# Shaping an antibody interface against a Fulvivirga HTH domain

The target was a helix-turn-helix (HTH) domain-containing protein from Fulvivirga, and the sequence used may represent just one domain. The site comprised its N-terminus, adjacent helical surfaces and a short loop, with hydrophobic side chains bordered by charged ones.

Target sequence: MIIGRLLQLEDLIAEKSTGPLEELAEKMEMSIELTKAYIESLEELRDCKIDYSPEYSSFVFKTPC

Starting antibody Fv: VH: QVQLVQSGAEVKKPGSSVKVSCKASGGNFDKLFFSWVRQAPGQGLEYLGWIYAGDGFAKYNEKFKGRVTITADKSTSTAYMELSSLRSEDTAVYYCARENLLNALSPDPRDYWGQGTMVTVSS VL: DVVMTQSPLSLPVTLGQPASISCRSSQSLVYSSGNNFLYWFQQRPGQSPRRLIYKASDRVSGVPDRFSGSGSGTDFTLKISRVEAEDVGVYYCMQDRKTPPTFGQGTKLEIK

This is the structural model for those sequences.
Amino acid sequence: MIIGRLLQLEDLIAEKSTGPLEELAEKMEMSIELTKAYIESLEELRDCKIDYSPEYSSFVFKTPC
Amino acid sequence: QVQLVQSGAEVKKPGSSVKVSCKASGGNFDKLFFSWVRQAPGQGLEYLGWIYAGDGFAKYNEKFKGRVTITADKSTSTAYMELSSLRSEDTAVYYCARENLLNALSPDPRDYWGQGTMVTVSS
Amino acid sequence: DVVMTQSPLSLPVTLGQPASISCRSSQSLVYSSGNNFLYWFQQRPGQSPRRLIYKASDRVSGVPDRFSGSGSGTDFTLKISRVEAEDVGVYYCMQDRKTPPTFGQGTKLEIK
Repeated sequence: MIIGRLLQLEDLIAEKSTGPLEELAEKMEMSIELTKAYIESLEELRDCKIDYSPEYSSFVFKTPC
Repeated sequence: QVQLVQSGAEVKKPGSSVKVSCKASGGNFDKLFFSWVRQAPGQGLEYLGWIYAGDGFAKYNEKFKGRVTITADKSTSTAYMELSSLRSEDTAVYYCARENLLNALSPDPRDYWGQGTMVTVSS
Repeated sequence: DVVMTQSPLSLPVTLGQPASISCRSSQSLVYSSGNNFLYWFQQRPGQSPRRLIYKASDRVSGVPDRFSGSGSGTDFTLKISRVEAEDVGVYYCMQDRKTPPTFGQGTKLEIK
């Protein structure tokens, strides 16, 4: 079910609580490759870049969105 | 036009296997998710599993672990569900449903369903 | 598995009257953002199911506004403000918070 997982991803990124990619994939119960595809799709749907921040230990939305 | 066309009805004996196909038209196959859901006669809906067509990653309802296999074939734009070691309680209509990863959060997060495939398991 | 319990299982309604269907989950369906991973599906006689509501309260485009969803956490409701003949069918709630997704037993709506 795609909607639930995309909502989960968006919330985790907004909260700066994804962890590194491997932790995020585990949280979402998905492969690493599928998790990357979800991030890419969310960037397209929101027209907003998403990058990993070592400072927050999380993927974050880049401004401006 | 988005359409899902499933393979025809099947009558199977206990202990055999069935493989149901779900051919998708329209959209980008690599961005599609296919879910499989069944409905026994006069009963409710039961989830079997899903596959992401882009990389073939699949997840299954643990109730069916070891008996169900879900695959996708990009060259034919077709998803498959195979159920093995069939029992009479597996008699049901089997549905495929798809969602597009790129459209899931758009203003129209519509799901699309195949017409269903009746599988009858009897001796 | 998360158990989804619907009430009533059979719902005869007079045309033009309201209808209300209850769905309860054995576990909370709310996530940290306040989103509820709860869906409503309609299955008309002889047809495949279709999604009506997602996130407990958001209508899929093309679903008439006489359908409304409400609730949070473990208790959810689908309401039809004025039942029409085309609303005959079985209504299912479904959760997607925990794997596997699970459905309620269904509520058969029929015109009396």

Residues are numbered sequentially along each chain shown, rather than by an antibody convention. All structures and binding outcomes here were computed, and none was measured. Each trial introduced one or two mutations into the incumbent, the best design up to that point, and was judged against it.

## The light-chain edge and CDR-H3

Trial 1 changed light-chain Ser33 to Arg in CDR-L1, where the serine had hydrogen-bonded to target Asp11. With arginine in place, the antibody was predicted to bind about as well, and the incumbent stayed. Arg33 formed a salt bridge with target Asp11 and reached Ala14, while heavy-chain Pro109 lost contact with target Ile3. Pairing charges means stripping water from them, so the bridge may have offered little over the hydrogen bond.

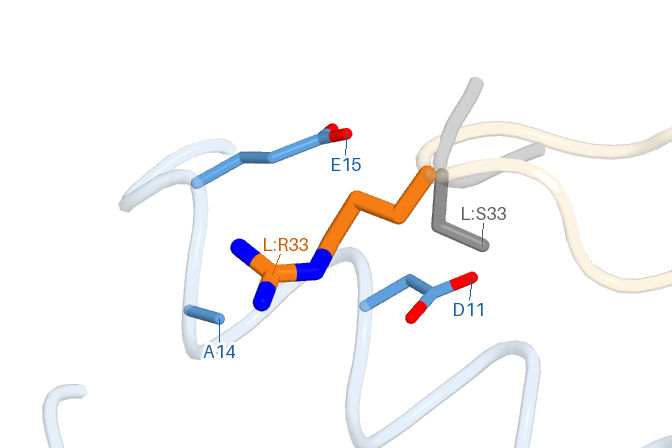
Light-chain Ser33 to Arg, with the old side chain gray, the new one orange, and target Asp11, Ala14 and Glu15 blue. The close-ups each come from a single predicted structure, whose polar contacts are dashed; the text follows the consensus of the predictions, so the two can differ.

Trial 2 changed heavy-chain Asn100 to Phe, at a CDR-H3 position that only grazed target Ile2. The variant was expected to be about as able to bind, and was set aside. The ring likewise only grazed Ile2, and heavy-chain Ala104 and Leu105 lost some packing. The added hydrophobic bulk apparently found nothing to fill.

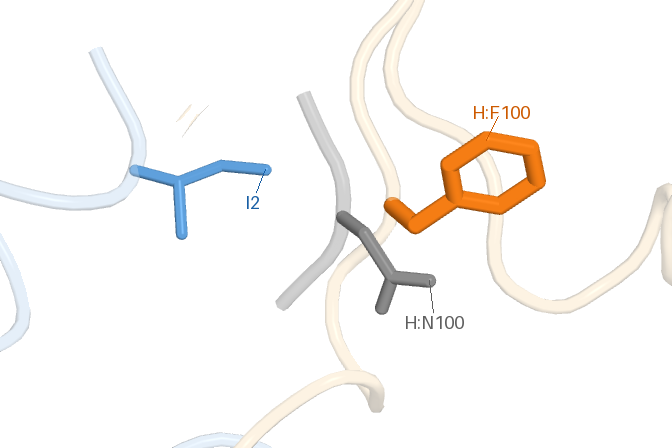
Heavy-chain Asn100 to Phe, beside target Ile2.

## Around the target's N-terminal helix

Trial 3 combined heavy-chain Phe33 to Tyr in CDR-H1 with light-chain Tyr39 to Arg in CDR-L1. The phenylalanine had rested against target Ile2, Leu34 and Tyr38, and the tyrosine had hydrogen-bonded to the backbone of target Gly4. The pair made for a worse predicted binder and was dropped. The complex could not be modelled reliably, so no new contacts could be read, and neither mutation could be blamed alone.

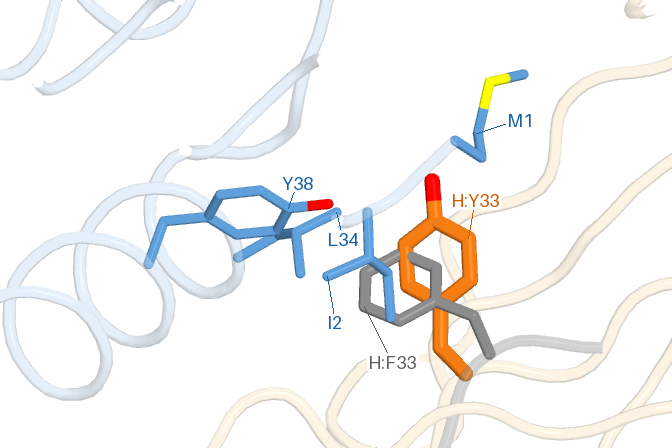
Heavy-chain Phe33 to Tyr, with target Met1, Ile2, Leu34 and Tyr38.

Trial 4 changed heavy-chain Asn103 to Leu, at a CDR-H3 position with no consistent target contact. Introduced into the incumbent, it produced essentially no change in computed binding and was not kept. Leucine also failed to engage the target, although heavy-chain Leu101 picked up target Ile2. The mutated side chain probably lay too far out to matter.

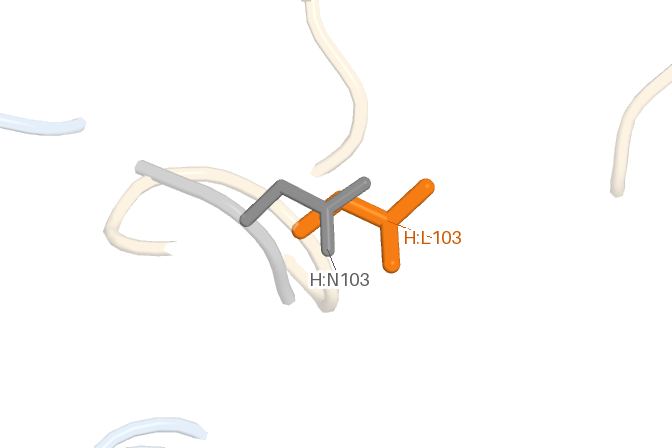
Heavy-chain Asn103 to Leu, with no target residue near enough to draw.

Trial 5 changed heavy-chain Phe33 to Asp, removing the ring that lay against target Ile2, Leu34 and Tyr38. With this mutation, the antibody was predicted to bind better, and it became the incumbent. Asp33 kept the Ile2 contact and formed a salt bridge with target Arg5. Nearby, heavy-chain Trp50 gained packing against Arg5, heavy-chain Glu99 bonded to the backbone of target Ile3, and heavy-chain Leu101 reached target Ile2. Answering the arginine's charge, together with these adjustments, seemingly outweighed the lost aromatic packing.

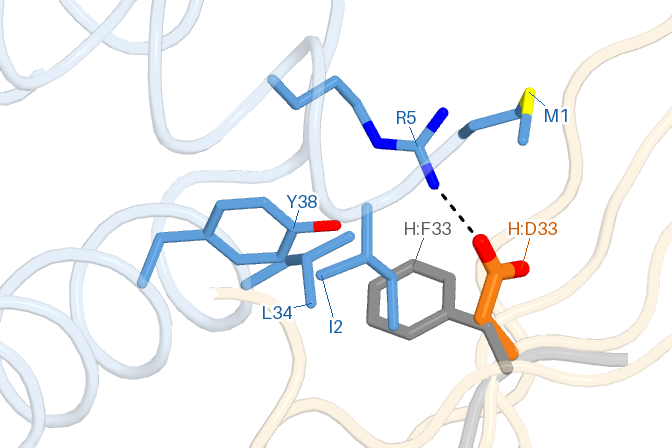
Heavy-chain Phe33 to Asp, with target Met1, Ile2, Arg5, Leu34 and Tyr38.

Trial 6 changed heavy-chain Trp50 to Phe in CDR-H2, where the indole spanned target Arg5, Met30 and Leu34. The variant was expected to be less able to bind, so tryptophan stayed. Phenylalanine still met Arg5 and Leu34 but missed Met30. The bond from heavy-chain Glu99 to target Ile3 also disappeared, as did some CDR-L1 packing. A single ring was probably too small to cover this patch.

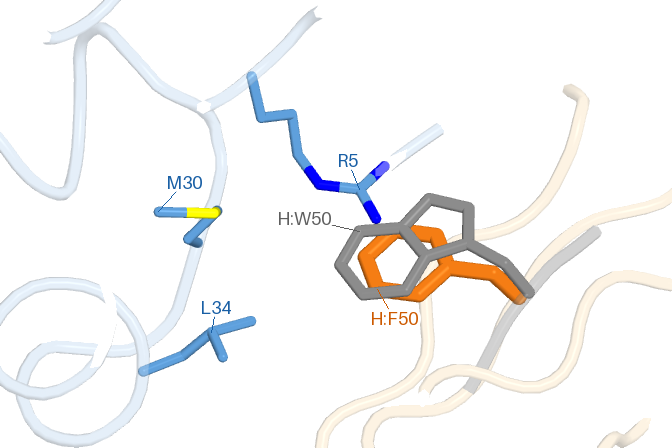
Heavy-chain Trp50 to Phe, with target Arg5, Met30 and Leu34.

Trial 7 paired heavy-chain Pro109 to Ala in CDR-H3 with light-chain Tyr31 to Asn in CDR-L1. In the incumbent, the proline touched target Ile3, and the tyrosine lay against target Asp11 and Leu12. Together the mutations made for a better predicted binder, and both were carried forward. Asn31 hydrogen-bonded to Asp11, whereas Ala109 had no lasting contact. Heavy-chain Glu99 lost its bond to target Ile3, and light-chain Phe37 lost contact with target Gln8. A compact amide may have suited the acidic Asp11 better than a ring did, but removing proline could also have relaxed CDR-H3, and neither mutation was tested alone.

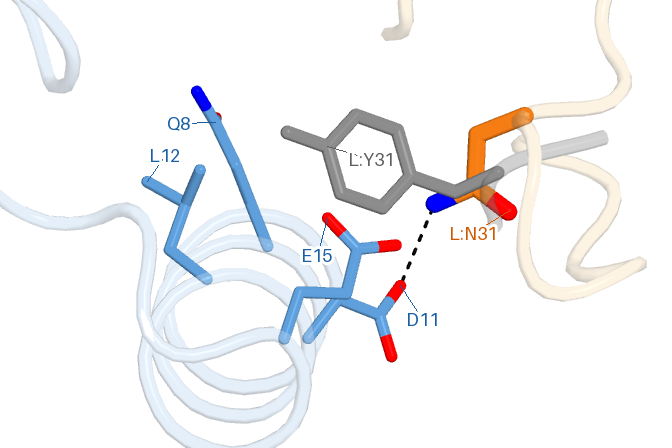
Light-chain Tyr31 to Asn, with target Gln8, Asp11, Leu12 and Glu15.

## The Leu34 helix and the target's N-terminus

Trial 8 changed heavy-chain Tyr52 to Arg in CDR-H2, where the ring leaned on target Leu34. The mutation produced a loss in modelled binding and was discarded. Arginine still touched Leu34, but heavy-chain Asp55 lost its hydrogen bond to target Ser31. A flexible, charged side chain was plausibly a poorer partner for leucine, and it may have disturbed the nearby aspartate.

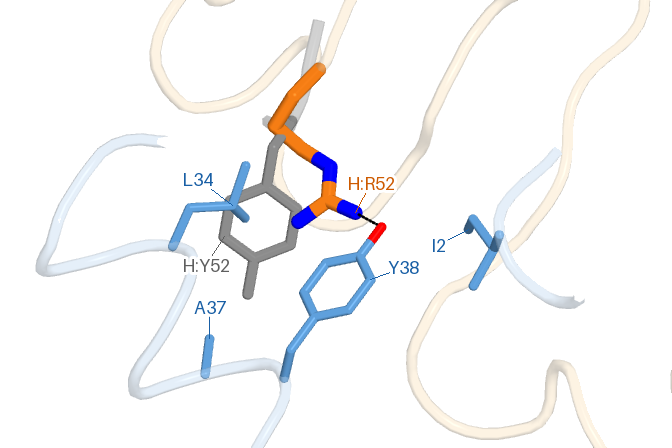
Heavy-chain Tyr52 to Arg, with target Ile2, Leu34, Ala37 and Tyr38.

Trial 9 made two CDR-H3 mutations, heavy-chain Glu99 to Asp and Leu101 to Ile. The glutamate had packed against target Met1 and Ile2 and hydrogen-bonded to the Ile2 backbone. The leucine had touched target Ile2, Leu6, Ala37, Tyr38 and Ser41, with its own backbone bonding to Ser41. With both in place, the antibody was predicted to bind far worse, and the incumbent stood.

Asp99 kept the backbone bond but lost Met1, and Ile101 retained only Ile2. Heavy-chain Ala104 and Leu105 also shed contacts, although heavy-chain Asp33 gained a hydrogen bond to target Tyr38. Both mutations preserved chemical class, which suggested that length or branching mattered here, though their shares of the loss could not be separated.

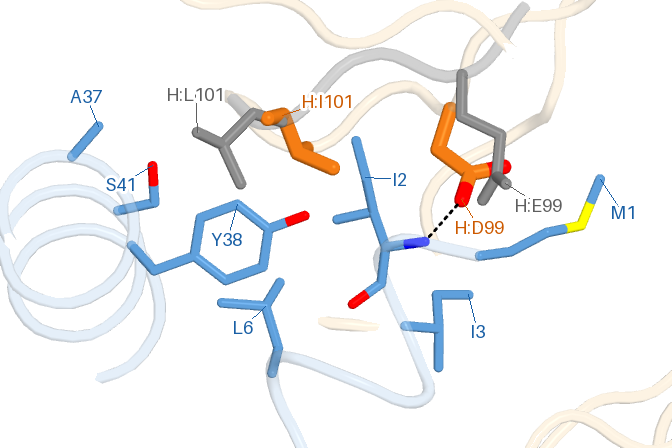
Heavy-chain Glu99 to Asp and Leu101 to Ile, with target Met1, Ile2, Ile3, Leu6, Ala37, Tyr38 and Ser41.

Trial 10 changed only heavy-chain Glu99 to Val, replacing the side chain that met target Met1 and Ile2. The variant was expected to be far less able to bind, and was rejected. Valine touched Ile2 but lost both Met1 and the backbone hydrogen bond. Heavy-chain Leu101 also lost target Leu6 and Ala37, and new contacts elsewhere did not compensate. The target's N-terminus appeared to need both reach and a hydrogen-bond acceptor, and valine's side chain offered neither.

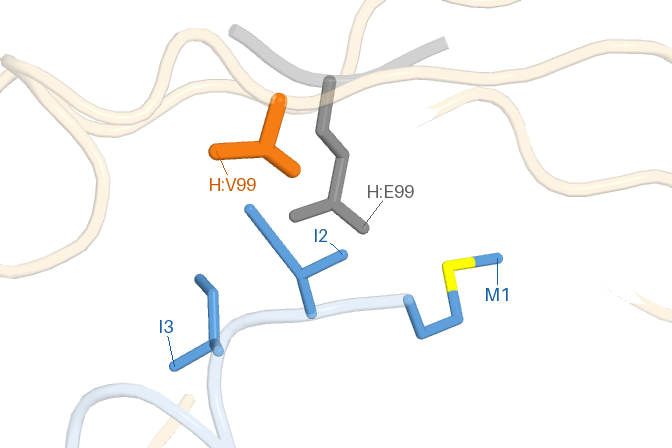
Heavy-chain Glu99 to Val, with target Met1, Ile2 and Ile3.

## The target loop from Glu29 to Ser31

Trial 11 changed heavy-chain Phe57 to Ser in CDR-H2, where the ring covered target Glu29, Met30, Ser31 and Leu34. This made for a far worse predicted binder, so phenylalanine remained. Serine merely brushed Ser31 and Leu34, while heavy-chain Lys59 gained a hydrogen bond to the Glu29 backbone. That bond was probably a poor exchange for a broad buried surface.

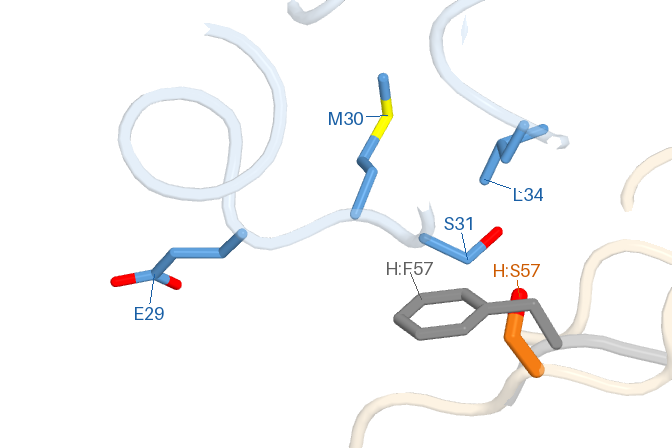
Heavy-chain Phe57 to Ser, with target Glu29, Met30, Ser31 and Leu34.

Trial 12 changed light-chain Thr99 to Ile, at a CDR-L3 position in marginal contact with target Glu29. It produced no appreciable change in computed binding and was not adopted. Isoleucine's contact was equally marginal, and a hydrophobic group presumably had little to gain beside a carboxylate.

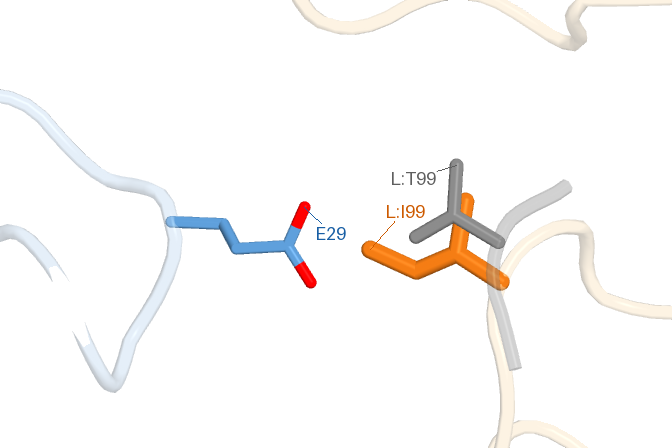
Light-chain Thr99 to Ile, beside target Glu29.

Trial 13 changed heavy-chain Trp50 to Pro, taking the indole away from target Arg5, Met30 and Leu34. With proline there, the antibody was predicted to bind worse, and the incumbent was retained. Proline made no stable target contact. Target Arg5 traded its salt bridge with heavy-chain Asp33 for one with light-chain Asp96, and heavy-chain Phe57 lost target Leu34. Taken with trial 6, this suggested that tryptophan's breadth mattered, both for covering the patch and for supporting neighbouring contacts.

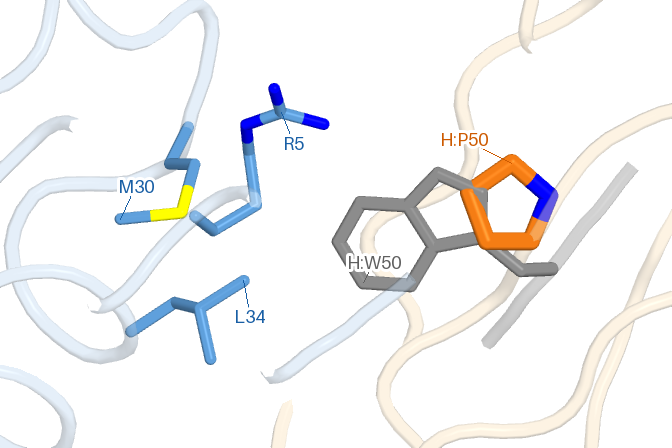
Heavy-chain Trp50 to Pro, with target Arg5, Met30 and Leu34.

Trial 14 changed heavy-chain Lys59 to Asn in CDR-H2, where the lysine scarcely reached target Glu29. The variant was expected to bind about equally well, and lysine stayed. Asparagine hydrogen-bonded to the Glu29 backbone, but a bond at the rim may simply have replaced one made with water.

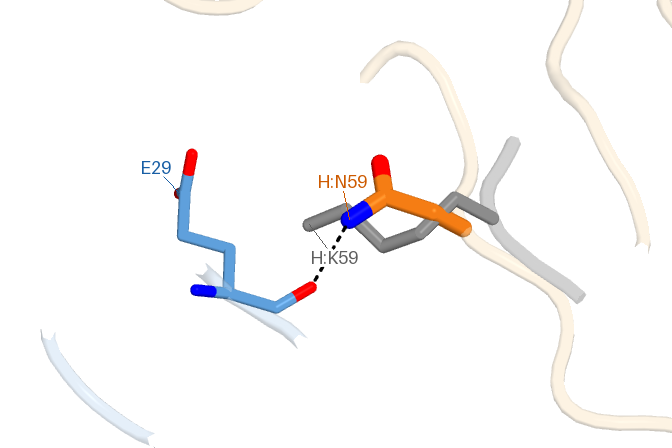
Heavy-chain Lys59 to Asn, beside target Glu29.

## CDR-H3 and CDR-H2 across the helical face

Trial 15 combined heavy-chain Glu99 to Tyr with heavy-chain Asn103 to Ile. The glutamate held target Met1 and Ile2, while the asparagine now just skimmed target Leu45. The pair made for a far worse predicted binder and was dropped. Tyr99 kept only packing against Ile2, and Ile103 found no regular partner. Heavy-chain Asp33 lost its salt bridge with target Arg5 and bonded to target Tyr38 instead. The earlier single mutations pointed to losing glutamate as the likelier cause, although this trial did not isolate it.

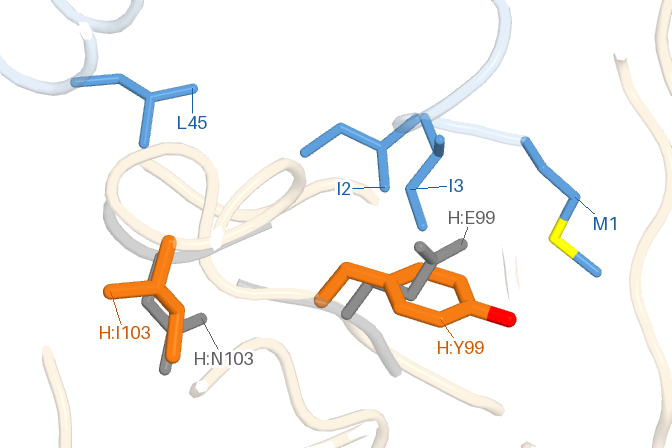
Heavy-chain Glu99 to Tyr and Asn103 to Ile, with target Met1, Ile2, Ile3 and Leu45.

Trial 16 changed heavy-chain Asp55 to Phe in CDR-H2, where the aspartate hydrogen-bonded to target Ser31. Introduced into the incumbent, it produced a gain in predicted binding and was kept. Phenylalanine gave up that bond and settled against target Glu33, Leu34 and Ala37. The ring likely extended the hydrophobic cover over this helix. It may also have relieved repulsion, since the aspartate had sat close to Glu33 in the starting model.

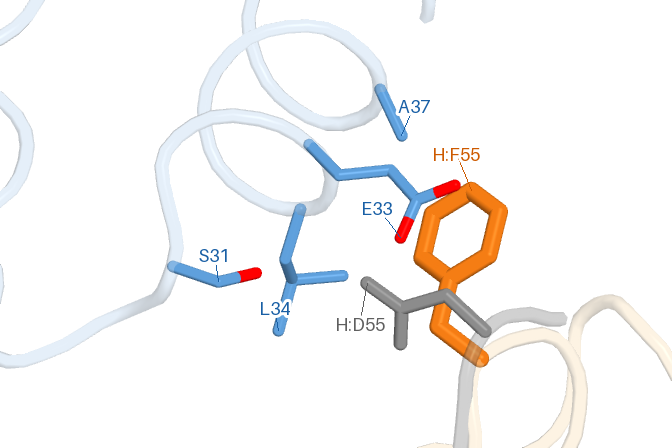
Heavy-chain Asp55 to Phe, with target Ser31, Glu33, Leu34 and Ala37.

## The whole interface

The best design carried heavy-chain Phe33 to Asp, Asp55 to Phe and Pro109 to Ala, plus light-chain Tyr31 to Asn. It was predicted to bind far better than the start, and its interface was modelled with confidence.

Final antibody Fv: VH: QVQLVQSGAEVKKPGSSVKVSCKASGGNFDKLDFSWVRQAPGQGLEYLGWIYAGFGFAKYNEKFKGRVTITADKSTSTAYMELSSLRSEDTAVYYCARENLLNALSPDARDYWGQGTMVTVSS VL: DVVMTQSPLSLPVTLGQPASISCRSSQSLVNSSGNNFLYWFQQRPGQSPRRLIYKASDRVSGVPDRFSGSGSGTDFTLKISRVEAEDVGVYYCMQDRKTPPTFGQGTKLEIK

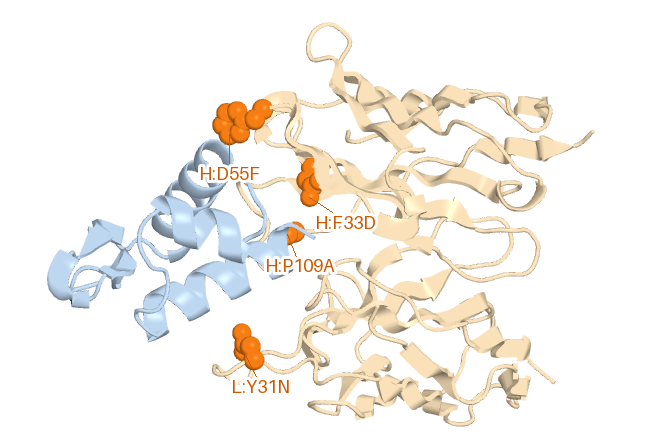
The final complex, with the target pale blue, the antibody pale orange, and side chains that differ from the start as orange spheres.

At the target's N-terminus, the predictions favored heavy-chain Glu99, long enough to lie against Met1 while accepting a hydrogen bond from the Ile2 backbone. Heavy-chain Leu101 and Leu105 covered the adjoining hydrophobic surface, though neither was mutated alone. Opposite target Arg5, the preferred residue was a small acid, heavy-chain Asp33.

Around target Met30 and Leu34, the predictions favored broad aromatic side chains: heavy-chain Trp50, Tyr52, Phe55 and Phe57. Near target Asp11 and Glu15, the best design used small polar groups, including light-chain Asn31, whose support came only in combination with heavy-chain Ala109.

Mutations at heavy-chain positions 59, 100 and 103 and light-chain positions 33 and 99 offered little predicted benefit, even when they added a polar bond. Above all, the predictions argued against replacing heavy-chain Glu99, shrinking heavy-chain Trp50 or Phe57, or placing charged side chains at heavy-chain positions 52 and 55, beside the target's Leu34 patch.